Engineer: A tryptophan sits among phenylalanines at this site on a DUF6527 family protein from Acinetobacter. Our binder is a nanobody, numbered sequentially along its chain.

Target: MKVQDFDGWYEHKCPGCNELHFIAVDEPFENGQQWTFNRDVNKPTFSPSINIVGKCHYFIKDGFIQYCSDSKHELAGQTIELPDMG

Starting binder: EVQLQESGGGLVQAGGSLRLSCAASGSNISDKIMGWYRQAPGKQREVVAVILTNGSTKYVDSVKGRFTISRDNAKNTVYLQMNSLKPEDTAVYYCNVLELLIYSVDEWGKGTLVTVSS

This is the structural model for those sequences.
Amino acid sequence: MKVQDFDGWYEHKCPGCNELHFIAVDEPFENGQQWTFNRDVNKPTFSPSINIVGKCHYFIKDGFIQYCSDSKHELAGQTIELPDMG
Amino acid sequence: EVQLQESGGGLVQAGGSLRLSCAASGSNISDKIMGWYRQAPGKQREVVAVILTNGSTKYVDSVKGRFTISRDNAKNTVYLQMNSLKPEDTAVYYCNVLELLIYSVDEWGKGTLVTVSS
Repeated sequence: MKVQDFDGWYEHKCPGCNELHFIAVDEPFENGQQWTFNRDVNKPTFSPSINIVGKCHYFIKDGFIQYCSDSKHELAGQTIELPDMG
Repeated sequence: EVQLQESGGGLVQAGGSLRLSCAASGSNISDKIMGWYRQAPGKQREVVAVILTNGSTKYVDSVKGRFTISRDNAKNTVYLQMNSLKPEDTAVYYCNVLELLIYSVDEWGKGTLVTVSS
């Protein structure tokens, strides 16, 4: 699976940051942000984009991570397949 | 700015209990989301438990009902009570602050080793 449930939030690996990121789906983050999710852990789509300002900006669509050009790492502007969680 | 120090790890038999502590200094943690993470040998670091500023808690499925995250804001400390420990809980355990928008984990301390023998 490319994304994993964490008690109402979902987590995924970010190859660009070499970290795990959370996305609020069933419960929002405390700042009220929340995303829609197609419920496919093998070909996930989240909407809208995920923007960690100054660090990483991307879309996740059909199991691929699409980095925006303003991302602050070597994969900026590239689209790659999301790695499996493990 | 905040410095975190994990303690309370050790060697314990399967079925046993341990309580981990995460003492914070340099900044107050009362308005921060705090988490416990673990890294087993040869595995990626994983989130184990999170406590939100309003006191709500979240857990990875494998520890639900066995682990309890709590905080004492007066002591600027976060705890992880680990009961019914299993060999698969063997890992170095870390605490850290979580950012609200996207939970990126910045700097890591040395952690505290928990070894669960069968």

Analyst: That is target W9, on a strand, as are F6 and F22; target D7 and E30 lie in loops. All structures and outcomes here are computed, not measured.

Engineer: Does L52->V + Y59->T + L100->T in the binder retain, exceed or fall short of the starting design's binding?

Analyst: It is predicted to fall short. In CDR2, V52 still touches target W9 and E30, and T59 keeps the backbone hydrogen bond to target D7. CDR3 position 100 stays peripheral. The contacts leave the loss unexplained.

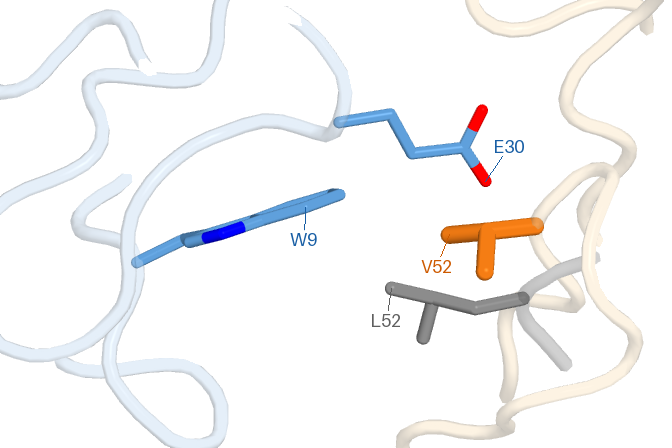
L52->V beside target W9 and E30, with old side chains gray, new ones orange and target residues blue. The close-ups each come from a single predicted structure, whose polar contacts are dashed; the text counts only contacts that most of the models share.

Engineer: True or false: L52->H + Y59->H + Y103->F + S104->Y hardly alters binding.

Analyst: False; predicted binding deteriorates sharply. L52 originally rests on target W9 and Y103 on target F22, but the variant has no reliable placement, so no single change can be blamed.

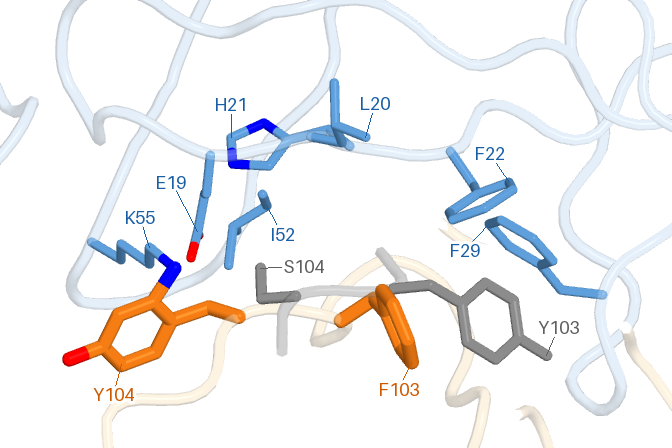
Y103->F + S104->Y with target E19, H21 and F22.

Engineer: Should L52->E + L100->P keep, gain or lose binding?

Analyst: It is likely to gain, and becomes the working design. E52 preserves the packing on target W9 and E30 and adds a hydrogen bond to E30's backbone, perhaps offsetting the two acids' repulsion. P100 makes no lasting contact. Framework Y37 gains target E11 and L20, while binder K58 loses its salt bridge to target E27.

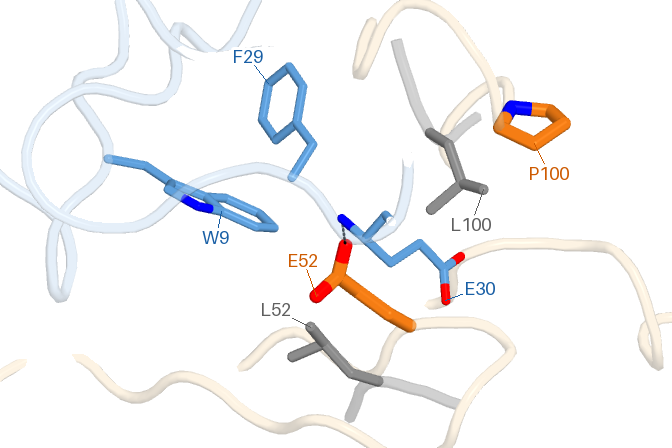
L52->E + L100->P with target W9, F29 and E30.

Engineer: How does I33->Y + E52->Y + T53->S measure against that working design?

Analyst: It falls far short in the prediction. Y33, in CDR1, reaches target W9 and E30, but Y52 lacks the bond to E30's backbone, S53 stops packing on E30, and binder Y37 disengages. Two new rings may crowd this corner.

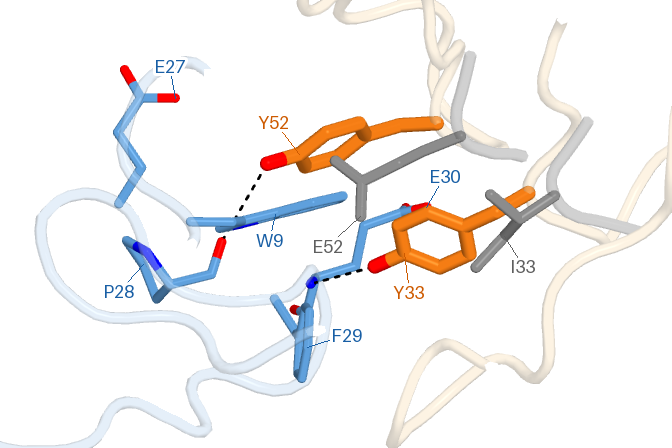
E52->Y + I33->Y with target W9, F29 and E30.

Engineer: True or false: I33->V + L98->I + S104->P makes little difference.

Analyst: False; modelled binding drops steeply. V33 remains marginal, I98 only grazes target F22, and proline lacks the hydrogen-bonding groups that S104 offers target E19 and H21. Binder Y37 lets go too.

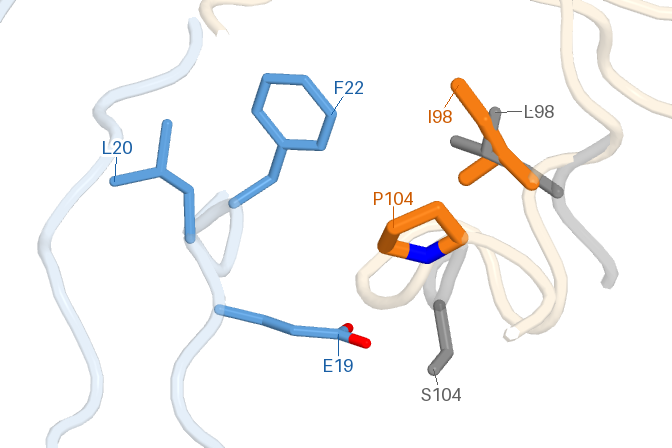
S104->P + L98->I with target E19, L20 and F22, the old binder overlaid on the new pose.

Engineer: What is expected of I33->F + T53->V + Y59->L?

Analyst: A large loss is likely. F33 packs on target E30, but V53 lacks threonine's hydroxyl and holds E30 only through its backbone. L59 still bonds to target D7, while binder S104 leaves target H21. The missing polar contacts may matter.

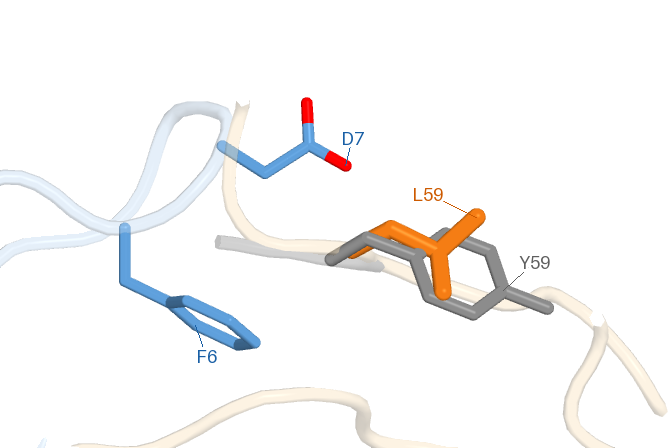
Y59->L with target F6 and D7.

Engineer: Does V50->I + E99->Q + I102->M match the working design?

Analyst: It falls short in the model. The larger I50 adds target F22 to F6 and W9, M102 still meets target I52, and Q99 sits clear. Binder Y37 loses its packing on target E11, but the contacts offer no clear explanation.

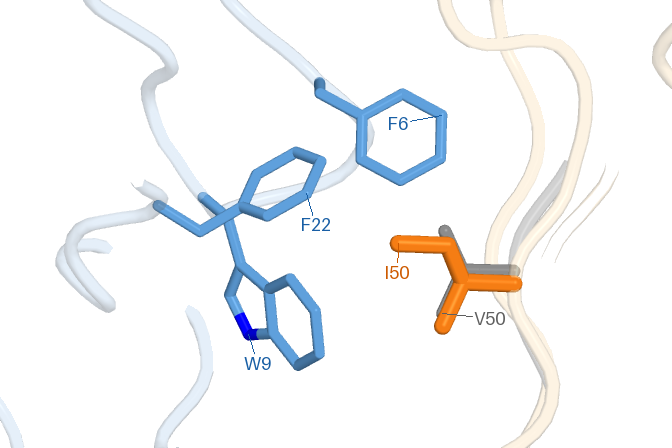
V50->I with target F6, W9 and F22.

Engineer: True or false: E52->R + L98->Q + E99->G + L101->K leaves binding much the same.

Analyst: False; computed binding is far worse, with no dependable pose. Trading the leucine on target F22 for a polar residue could contribute, as could the large shift toward positive charge.

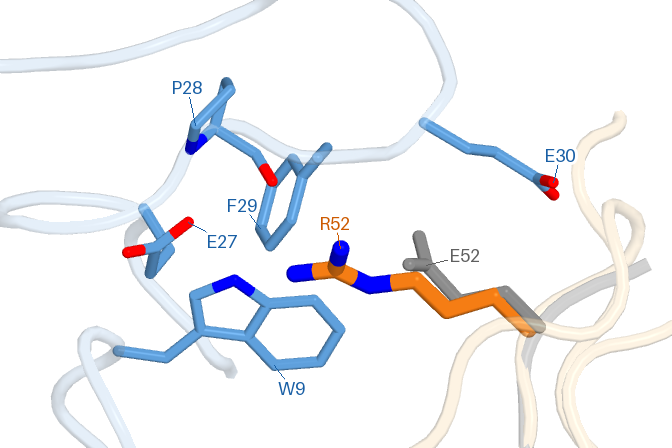
E52->R with target W9, E27 and E30, the variant overlaid on the earlier pose.

Engineer: Is Y59->S + Y103->K + S104->N likely to keep, gain or lose binding?

Analyst: Likely to lose heavily. Y103 in the working design spans target W9, F22 and F29. K103 instead forms a salt bridge with target E11 and touches L20 and F22 in a shifted pose. N104 barely reaches target E19, and S59 keeps its backbone bond. The salt bridge seems a poor substitute for the ring.

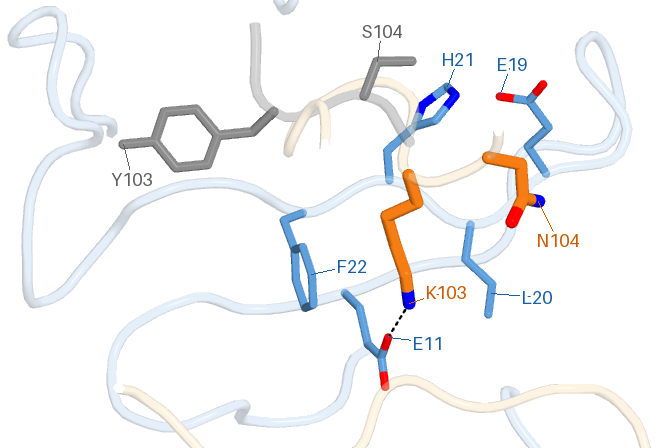
Y103->K + S104->N with target E11, E19 and F22, the old binder overlaid on the new pose.

Engineer: Where does I33->V + I102->T + S104->P + V105->I stand?

Analyst: It exceeds the working design in predicted binding and replaces it. T102 swaps hydrophobic contact with target I52 for hydrogen bonds to target E19 and K55. I105 moves its backbone pairing from target L20 to N18, and binder L101 pairs with target F22, although binder Y37 detaches. V33 and P104, both marginal, also appear in an earlier losing step, so their surroundings seem to matter.

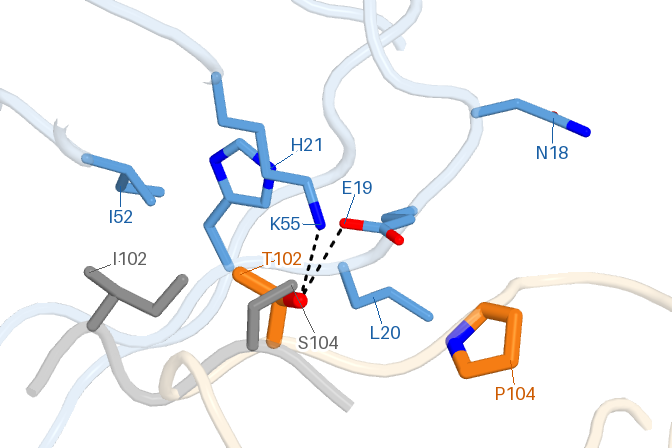
I102->T + S104->P with target E19, I52 and K55, the old binder overlaid on the new pose.

Engineer: True or false: T53->I + Y59->A + L101->F + Y103->G has little effect.

Analyst: False; predicted binding falls a long way. G103 gives up tyrosine's hydrogen bond to target E11 and most contact with L20 and F22. F101 leaves target W9 and F22 for the loop around F29. I53 loses the side-chain bond to target E30, while A59 still bonds to target D7.

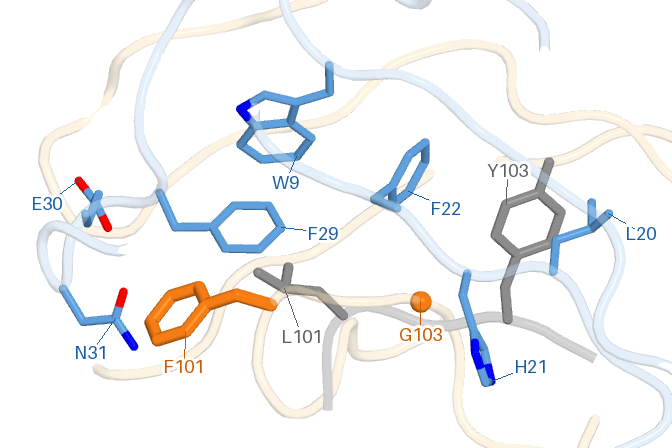
L101->F + Y103->G with target W9, L20, F22 and F29.

Engineer: What is the outlook for Y59->R + L98->F + P100->A?

Analyst: It is likely to lose binding. R59 and F98 keep their partners, but A100 slips from target I52, and binder L101 loses target W9 and its backbone pairing with F22. Proline's rigidity may help position CDR3.

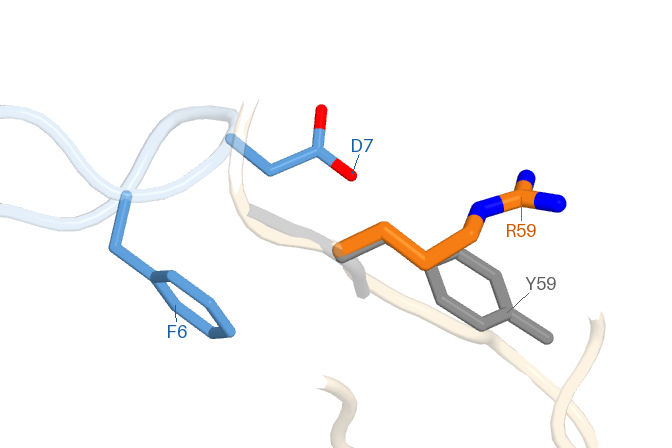
Y59->R with target F6 and D7.

Engineer: Does N28->S + E99->D + D106->L retain, exceed or fall short of the working design's binding?

Analyst: It is predicted to exceed it, and is carried forward. Neither S28 nor D99 holds the target, and L106 trades a hydrogen bond to target N18 for a glancing contact with K55. The pose shifts, restoring binder Y37 against target E11 and L20, so the benefit may be indirect.

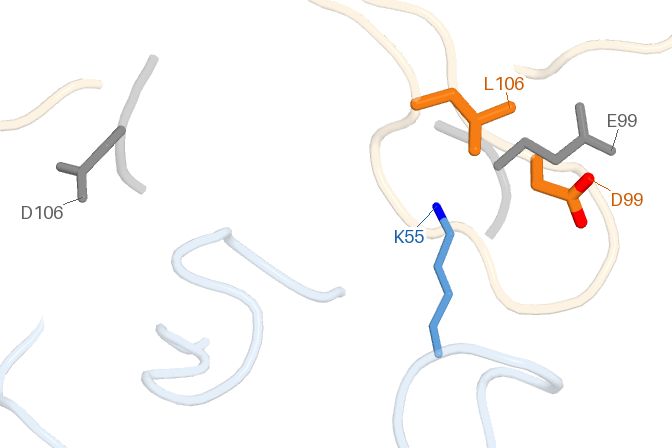
D106->L + E99->D with target K55, the old binder overlaid on the new pose.

Engineer: True or false: V50->L + E52->S + Y103->D barely affects binding.

Analyst: False; modelled binding is much weaker. L50 keeps the same aromatic partners, but short S52 loses target W9, and D103 abandons target W9 and F29 for a salt bridge with K55. Binder Y37 detaches. Uncovering the tryptophan is a plausible cost.

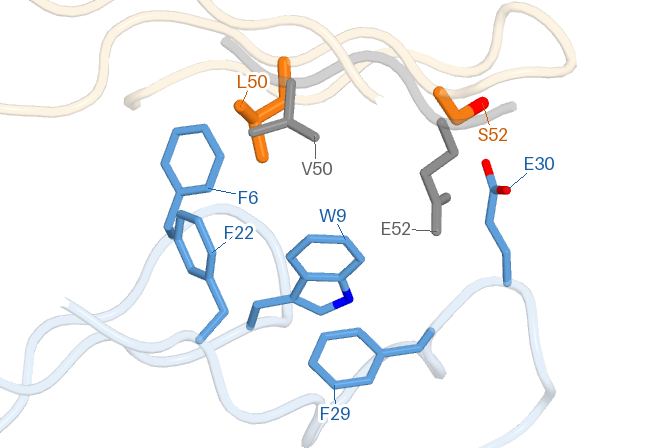
V50->L + E52->S with target F6, W9, F22 and E30.

Engineer: Should E52->R + T53->N keep, gain or lose binding?

Analyst: A loss is expected. R52 turns repulsion from target E30 into a salt bridge, yet N53 forfeits threonine's hydrogen bonds to it, and binder N54 lets go too. That network may outweigh charge matching.

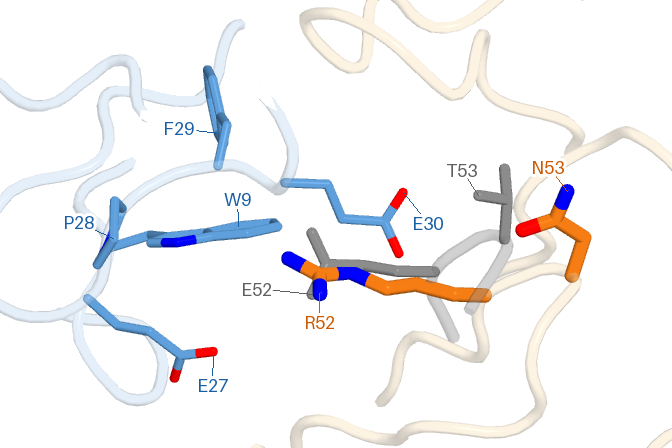
E52->R + T53->N with target W9, E27 and E30.

Engineer: How does V50->F + Y59->R + L98->V + Y103->W compare?

Analyst: It falls far short in the prediction. F50 and R59 keep their contacts, but shorter V98 misses target F22. W103 covers target W9 and F29 without tyrosine's bond to E30's backbone, and binder Y37 disengages. Extra bulk apparently does not compensate.

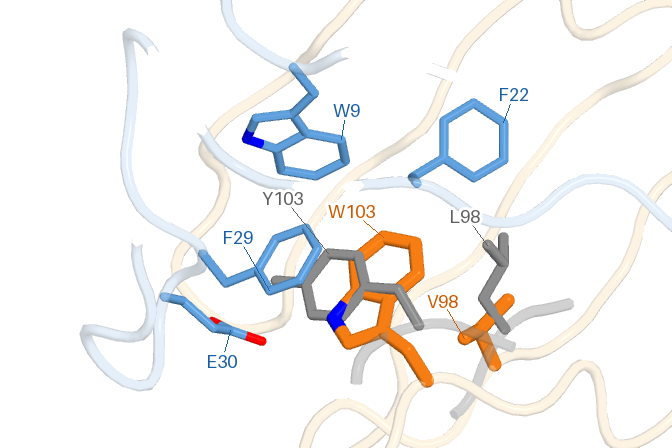
Y103->W + L98->V with target W9, F22, F29 and E30.

Engineer: Which design is best overall?

Analyst: The one carrying N28->S + I33->V + L52->E + E99->D + L100->P + I102->T + S104->P + V105->I + D106->L. It is predicted to bind far better than the start, with a confidently modelled interface.

Final binder: EVQLQESGGGLVQAGGSLRLSCAASGSSISDKVMGWYRQAPGKQREVVAVIETNGSTKYVDSVKGRFTISRDNAKNTVYLQMNSLKPEDTAVYYCNVLDPLTYPILEWGKGTLVTVSS

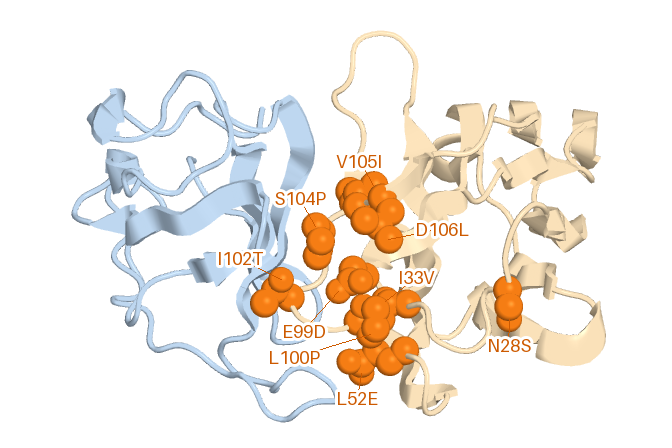
The final complex, with the target pale blue, the binder pale orange and changed side chains as orange spheres.

Engineer: What does this target want from a binder?

Analyst: The predictions favor modest hydrophobic side chains, binder V47, V50 and L98, over the patch formed by target F6, W9 and F22. They also favor Y103, whose ring covers target W9 and F29 while bonding to E30's backbone. Target E30 suits hydrogen-bonding partners, supplied by binder E52, T53 and N54, and target D7 is held by binder K58, K64 and the backbone of Y59. Framework Y37 and W108 meet target E11 and E19 respectively.

They disfavor replacing Y103 or L98, removing the hydroxyl at 53, adding rings at 33, and trading packing or hydrogen bonds for a salt bridge. Every step combines changes, so these preferences remain inferences.